# Shaping a nanobody against TtcA

The target is TtcA, a tRNA 2-thiocytidine biosynthesis protein from a Clostridiaceae bacterium.

Target sequence: MISHGDRIAVGVSGGKDSQLLLMALSELRKFLPVKFELIGITVALGFESFDVNKLLKFYNNLDEDYHIEDTQISRVVFEVRKEKNPCSLCANMKRGAFYQAAKSLGCNKAAFAHHMDDVIETLIMSLLYEGRIHTFSPVTYLDRRDITLIRPMIYTEEKMVSACVKALGLEAIKSGCPVDGNTKRQNVKELLALLMKENKHLKANLFGAVQRSDIKGWKMKNQGEPL

Starting nanobody: QVQLVESGGGLVQAGGSLRLSCAASGATFSTMNMTWFRQAPGKEREFVAAVFAIGGGTTYLPSVKGRFTISRDNAKNTVYLQMSSLKPEDTAVYYCGGRANPFSFSRRKPDYWGQGTQVTVSS

This is the structural model for those sequences.
């Protein structure tokens, strides 16, 4: 995922997972034989209640470069367009602003804090709500943006991520968004928890199915070798 | 227009001390993230220390941590670098850097550069 000379824009949304990702990559740089650069990028959506001072405290204590991109996305999504499905539009606009900032800062790679459970949950959401077989991949080249997207924690279980967050005392920085959480993702989490009671191997089977599938970026050989 | 002017450089024996100053004009100093860089002959310019506008936190190049102290005086629009236990490898031109946007920080490229002040540490 990471090569010598990479300049990696790390998506820091204020969530504990994204904070953990930047901290983990900062520490990993000390041990890897390759030299790479990091810059934390936060897209501020424009909500008045967004706690930028708490975000700055996180960044300033971490010894990494950072950039907070100020935007009007919240106004566009909620006040101008008044979208019925605002989280989807908001996410798309946020990603666009992120990639534009990353490219302007000279980054060749972008990193997001998706983990194993996000892969499984997104697969189930795509199947149940969109009727398609799709989920996050470990590495994706975005040819129109000329940036490679990586997900360094994609093989890590959510419980391990949560344990690290707790051990480090990380606190989420609230976005100020009036739409709190993704109800479809939460429904899928609850469904998976119920099914796990009857099959303890469920998540391993689902993730293994993704790895053995023809889903773009996951394709494995018949022997189950990783890409 | 923003101007940064360094002073306090000079010749000092190994183990000695120097205090560098950087006076800022033409901008609101209290909202600037301030940095020190240095460039030894034949080497690339490197980050030395920073002091943040919001929260007043500091960060240092590992090789100078414990020996150098960065501080700021917003009333005088001045950032300082107190250097102690100086070594010959600290010999360099020291540059003051500033970034007017307190929501952005870079160890490589501030918005504004000073002209530099020479520090020479003799063995």
């Amino acid at each position: 995922m990471i090569s010598h000379g990479d300049r990696i824009a790390v998506g820091v949304s204020g969530g504990k997972d994204s904070q953990l990702l930047l901290m983990a990559l900062s520490e990993l740089r000390k041990f890897l034989p390759v030299k790479f650069e990091l810059i934390g990028i936060t897209v501020a959506l424009g909500f008045e209640s967004f706690d930028v001072n708490k975000l700055l405290k996180f960044y300033n204590n971490l010894d990494e470069d950072y950039h907070i991109e100020d935007t009007q996305i919240s106004r566009v999504v909620f006040e101008v367009r008044k979208e019925k499905n605002p989280c989807s539009l908001c996410a798309n606009m946020k990603r666009g602003a992120f990639y534009q900032a990353a490219k302007s800062l000279g980054c060749n790679k972008a990193a997001f804090a998706h983990h194993m459970d996000d892969v499984i949950e997104t697969l189930i959401m795509s199947l149940l709500y969109e009727g398609r077989i799709h989920t996050f991949s470990p590495v994706t080249y975005l040819d129109r943006r000329d940036i490679t997207l990586i997900r360094p924690m994609i093989y890590t279980e959510e419980k391990m991520v949560s344990a690290c967050v707790k051990a480090l005392g990380l606190e989420a920085i609230k976005s100020g968004c009036p739409v709190d959480g993704n109800t479809k993702r939460q429904n899928v989490k609850e469904l998976l928890a119920l099914l796990m009671k009857e099959n303890k191997h469920l998540k391993a089977n689902l993730f293994g199915a993704v790895q053995r599938s023809d889903i773009k970026g996951w394709k494995m050989k018949n022997q189950g070798e990783p890409l | 227009q923003v101007q940064l002017v360094e002073s306090g450089g000079g010749l000092v024996q190994a183990g000695g001390s120097l205090r560098l100053s950087c006076a800022a004009s033409g901008a609101t100093f209290s909202t600037m993230n301030m940095t020190w860089f240095r460039q030894a002959p034949g080497k690339e310019r490197e980050f030395v220390a920073a002091v943040f506008a919001i929260g007043g936190g500091t960060t240092y190049l590992p090789s100078v941590k414990g020996r150098f102290t960065i501080s700021r005086d917003n009333a005088k629009n001045t950032v300082y670098l107190q250097m102690s236990s100086l070594k010959p490898e600290d010999t360099a031109v020291y540059y003051c850097g500033g970034r007017a946007n307190p929501f952005s920080f870079s160890r490589r490229k501030p918005d504004y550069w000073g002209q530099g002040t020479q520090v020479t540490v003799s063995s």

The site on the target spans a helix (Val52, Leu56, Asn60), an acidic loop (Asp63, Glu64, Asp65) and a strand (Tyr66, His67, Ile68), with Arg7, Glu37 and Leu105 nearby. The nanobody's CDR2 loop meets the helix, while its CDR3 runs along the strand to the acidic loop. Below, residues belong to the nanobody unless marked as the target's.

All structures here are computed, so every effect on binding is a prediction rather than a measurement.

## The helix and the strand

What does Phe52Lys, in CDR2, do to the starting design?

Prediction: It binds better in the model and becomes the best design so far. Phe52 rests against target Asn60, whereas lysine hydrogen-bonds to it, and a polar partner plausibly suits that amide. Elsewhere, Ser104 loses a hydrogen bond to the backbone of target Tyr66 but settles against target His67, and Arg108 meets target Arg7.

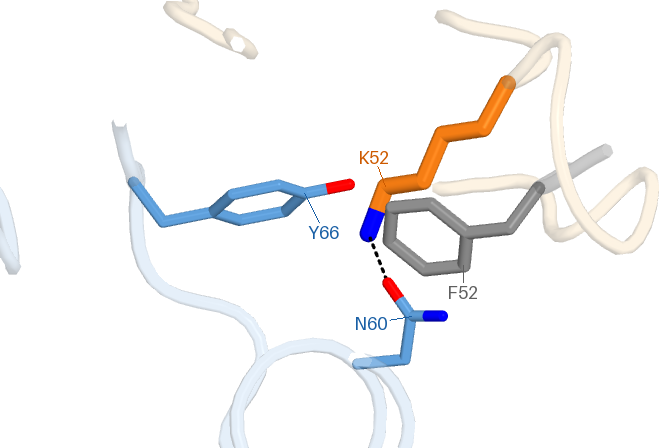
Phe52Lys near target Asn60 and Tyr66, with the old side chain gray, the new one orange and target residues blue. These views use one predicted model apiece and draw its polar contacts as dashes; the discussion ignores those that don't recur across predictions.

What if the next round pairs the reversal Lys52Phe with Phe105Met in CDR3?

Prediction: The pair ranks far worse, with no reliable bound arrangement. Before, Lys52 bonds to target Asn60, while Phe105 lies against target Tyr66 and pairs with its backbone. Losing the ring may add to the cost of the reversal.

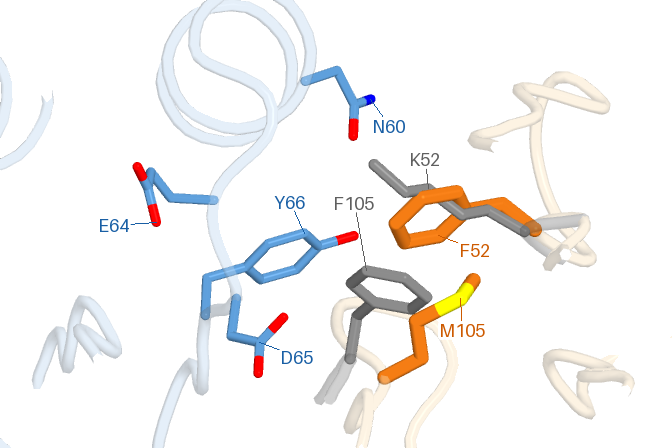
Lys52Phe and Phe105Met overlaid on the earlier pose, with target Asn60 and Tyr66.

How does Ser104His fare beside the target strand?

Prediction: It ranks worse, so serine stays. Histidine keeps the hydrogen bond and packing with target His67 and also reaches target Leu105. Meanwhile, Lys52 trades its bond to target Asn60 for the backbone of target Tyr59, and the Ile54 backbone bonds to that asparagine instead. This rearrangement may offset the added contact.

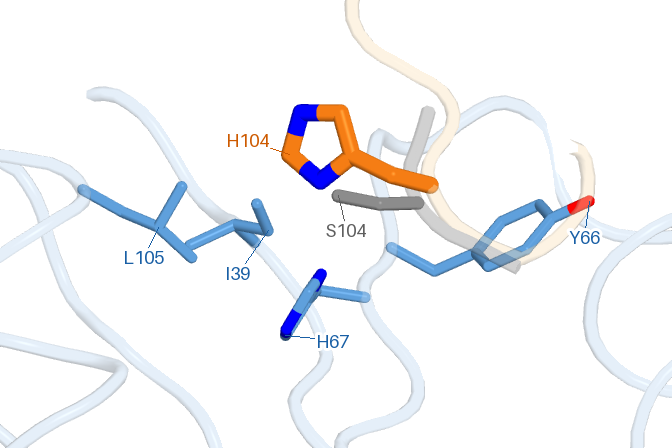
Ser104His with target His67 and Leu105.

What follows from making Phe105Ile and Arg108Gly together?

Prediction: Binding is expected to be far worse, and the nanobody cannot be placed with confidence. The changes remove both the ring against target Tyr66 and the salt bridge to target Glu37. Either loss could be responsible.

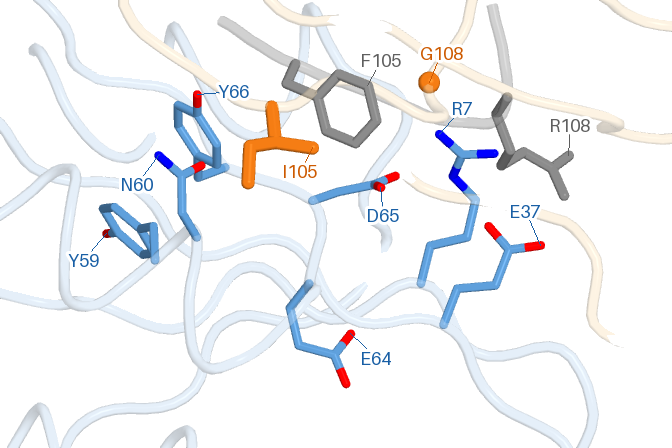
Phe105Ile and Arg108Gly overlaid on the earlier pose, with target Arg7, Glu37 and Tyr66.

Where does Lys52Leu with Arg99Asn land?

Prediction: It ranks far worse, and no dependable complex emerges. Leucine's side chain cannot replace lysine's hydrogen bond to target Asn60, while Arg99 only grazes target Leu105 beforehand. The two effects cannot be separated.

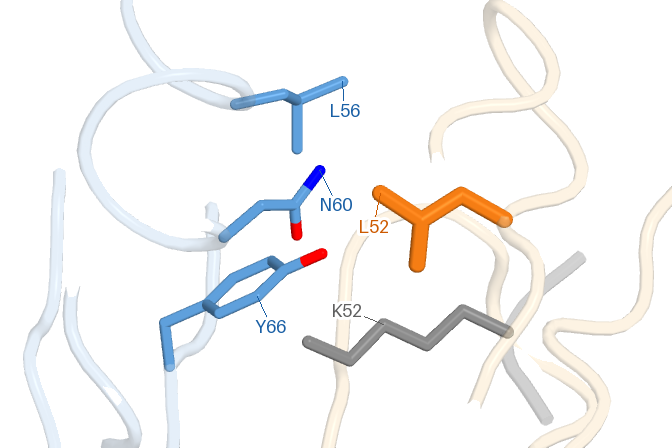
Lys52Leu with target Leu56, Asn60 and Tyr66.

And Ile54Tyr combined with Ser106Lys?

Prediction: This pair is predicted to be very harmful, leaving the docking uncertain. Ile54 sits against target Leu56, and Ser106 hydrogen-bonds to target Asp65. Either larger replacement might crowd its spot, even though lysine's charge complements the acidic loop.

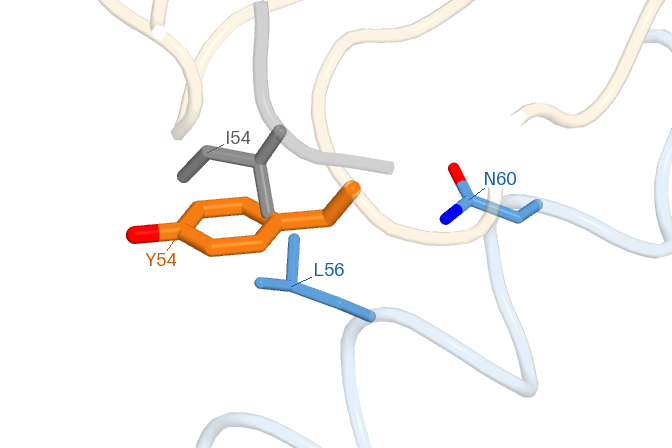
Ile54Tyr with target Leu56 and Asn60.

## The rim of the interface

What does Arg99Trp do at the edge of the CDR3 contact?

Prediction: The design ranks worse. Arginine's faint touch on target Leu105 gives way to no lasting contact, although Ser106 now nestles against target Asp65. The contacts do not explain the decline.

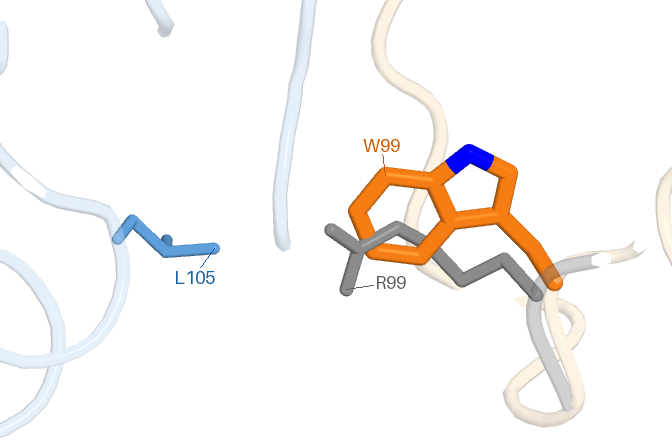
Arg99Trp with target Leu105.

How do two conservative changes, Ser104Thr and Arg108Lys, compare?

Prediction: They are predicted to be harmless but bring no gain, and are not kept. Threonine preserves the hydrogen bond and packing with target His67. Lysine retains the salt bridge to target Glu37 and avoids the positive target Arg7, while Phe103 loses touch with target Val52. Similar chemistry appears to do similar work.

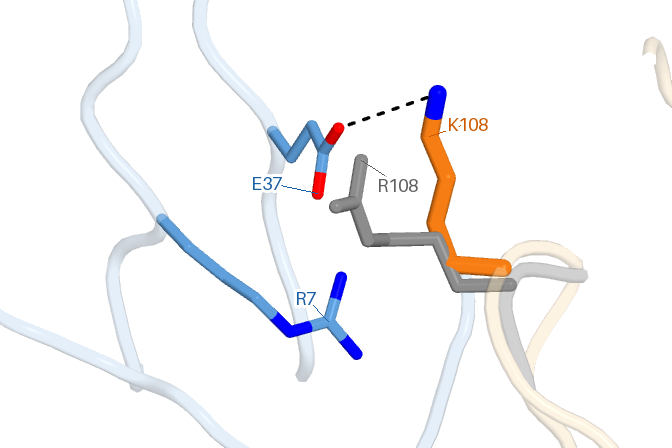
Arg108Lys with target Arg7 and Glu37.

What happens when Gly57Ser adds a side chain in CDR2?

Prediction: The change is predicted to be helpful, and joins Lys52 in the best design so far. Glycine has no stable contact, whereas serine rests against target Asn60, perhaps filling a small gap beside the helix.

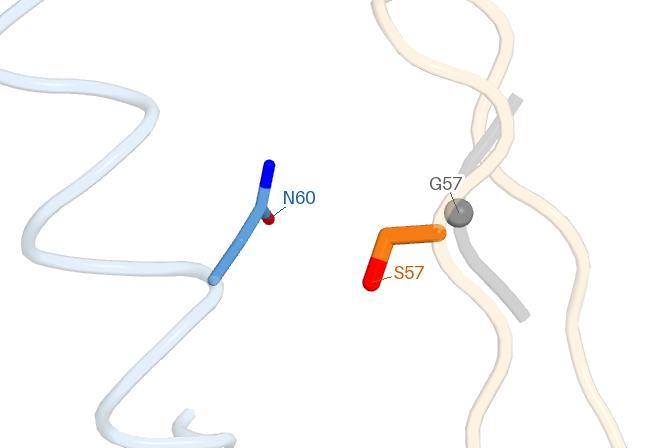
Gly57Ser with target Asn60.

## CDR3 along the strand and its charged neighbors

What comes of Phe105Leu together with Arg108Asn?

Prediction: The variant ranks far worse and has no trustworthy placement. In the best design so far, Arg108 lies against target Arg7, without a steady bridge to target Glu37, and Phe105 still meets target Tyr66. Leucine may be a poor substitute for a flat ring, but this round does not isolate it.

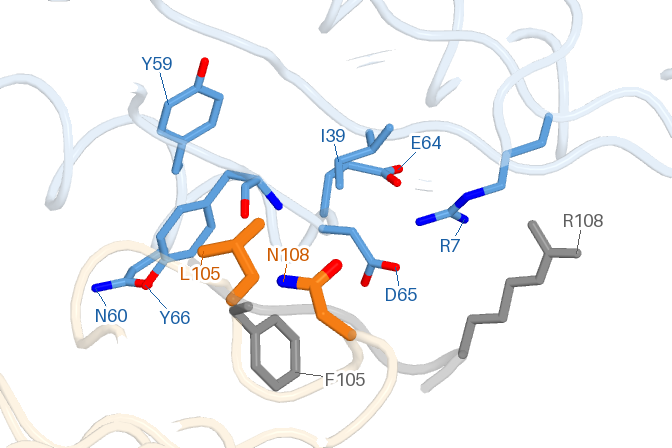
Phe105Leu and Arg108Asn overlaid on the earlier pose, with target Arg7 and Tyr66.

What about Arg108Tyr alone?

Prediction: It is predicted to bind worse. Tyrosine leaves target Arg7, ending that like-charge encounter, and leans on target Glu37 and Asp65. These acidic neighbors probably prefer a positive side chain.

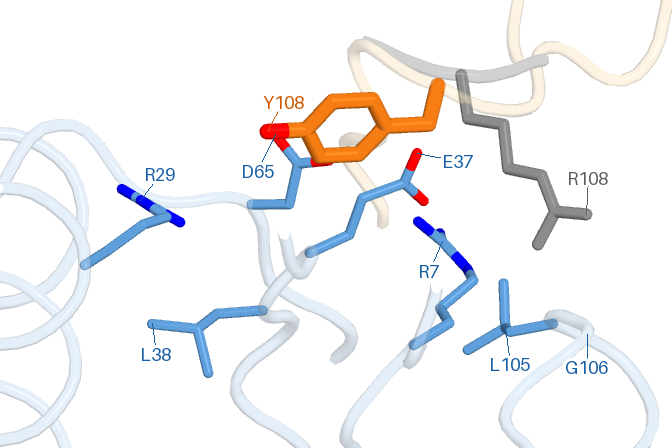
Arg108Tyr with target Arg7, Glu37 and Asp65.

How does the design respond to Pro102Tyr plus Phe105Leu?

Prediction: It ranks far worse, with its binding position unresolved. Pro102 only brushes target Tyr66 but may shape the loop. Every variant replacing Phe105 has fallen sharply, which suggests the ring matters, though each carries a second change.

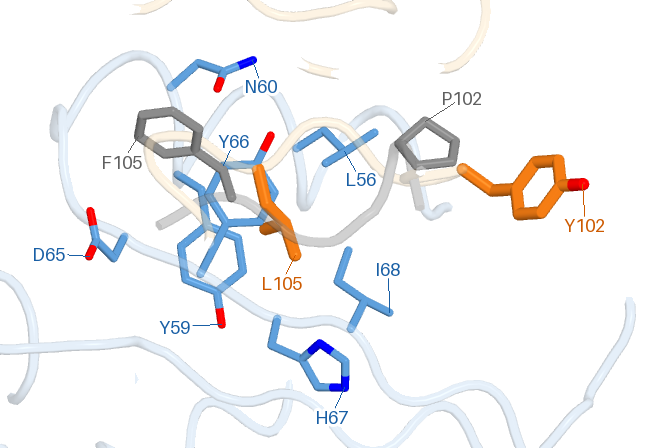
Pro102Tyr and Phe105Leu overlaid on the earlier pose, with target Tyr66, His67 and Ile68.

What do Phe103Tyr and Ser106Asp do as a pair?

Prediction: They rank better, and both are carried forward. Tyr103 keeps phenylalanine's contacts with target Val52, Leu56 and Ile68, including the backbone hydrogen bond to the last. Asp106 exchanges serine's hydrogen bond to target Asp65 for a salt bridge to target Arg7, and Phe105 gains contact with target Asp65. The bridge may outweigh repulsion between the neighboring aspartates, but neither change is tested alone.

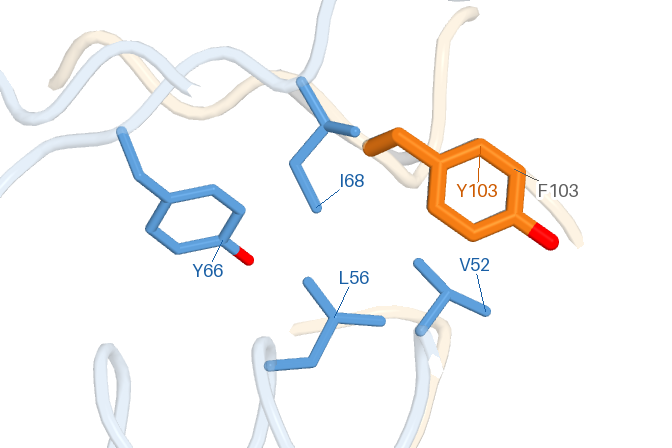
Phe103Tyr with target Val52, Leu56 and Ile68.

On this background, what is the effect of Ser104His with Lys109Thr?

Prediction: The ranking is about the same, and neither is adopted. Histidine keeps serine's contacts with target His67 and adds target Leu105, while Phe105 slips off target Asp65. Neither residue at position 109 engages the target consistently.

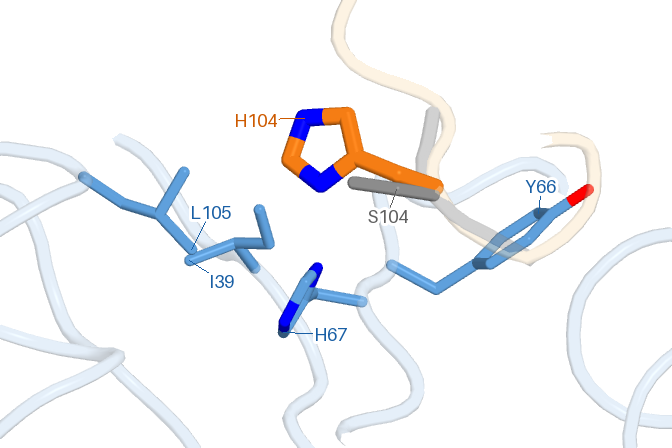
Ser104His with target Tyr66, His67 and Leu105.

And if Ser104His comes with Arg99Leu instead?

Prediction: This combination is predicted to bind better and becomes the best design so far. His104 keeps the hydrogen bond to target His67 without serine's packing, and Leu99 gives up arginine's slight contact with target Leu105. These contacts do not account for the gain. Given its earlier results, histidine's value seems to depend on context.

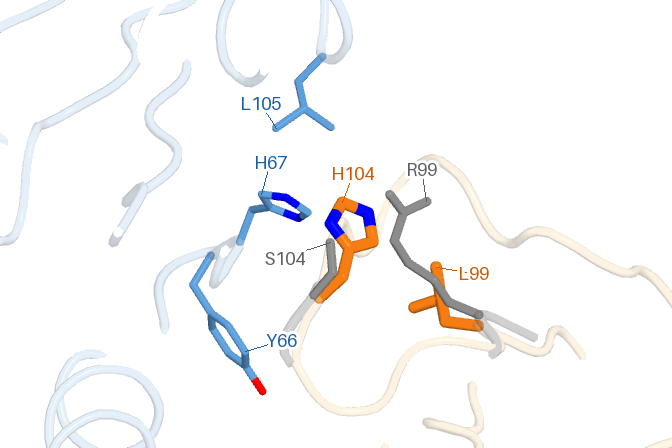
Arg99Leu and Ser104His with target Tyr66, His67 and Leu105.

## CDR2 at the helix

What results from Lys52Leu alongside Ser57Pro?

Prediction: The design ranks about level, so Lys52 and Ser57 stay. Leucine swaps the hydrogen bond to target Asn60 for packing against target Tyr66. Proline maintains serine's contact with target Asn60, and Phe105 loses target Asp65. The new packing may compensate for the missing bond, making Leu52 tolerable here.

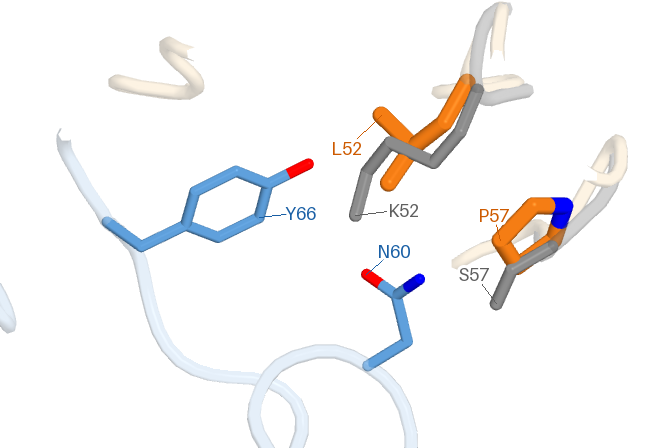
Lys52Leu and Ser57Pro with target Asn60 and Tyr66.

## The whole interface

The best design overall carries Phe52Lys, Gly57Ser, Arg99Leu, Phe103Tyr, Ser104His and Ser106Asp. It ranks far better than the start, and its interface is modeled with confidence.

Final nanobody: QVQLVESGGGLVQAGGSLRLSCAASGATFSTMNMTWFRQAPGKEREFVAAVKAIGGSTTYLPSVKGRFTISRDNAKNTVYLQMSSLKPEDTAVYYCGGLANPYHFDRRKPDYWGQGTQVTVSS

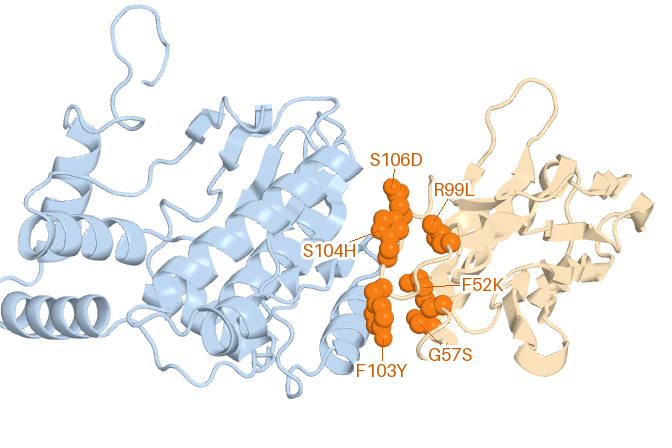
The final complex, with the target pale blue, the nanobody pale orange and side chains that differ from the start as orange spheres.

The predictions favor a CDR3 whose backbone pairs with the target strand, with an aromatic residue at 103 over target Val52, Leu56 and Ile68, and phenylalanine at 105 against target Tyr66. Between them, position 104 suits a hydrogen-bonding partner for target His67. The favored charges complement their partners: Asp106 meets target Arg7, the unvaried Arg107 meets target Asp63 and Asp65, and a positive residue at 108 meets target Glu37.

In CDR2, the predictions favor Lys52 and a small side chain at 57 beside target Asn60, with Ile54 retained on target Leu56 and Thr59 bonded to target Asp63. They argue against tryptophan at 99 and tyrosine at 108 and, from paired changes only, against replacing Phe105 or putting bulky residues at both 54 and 106.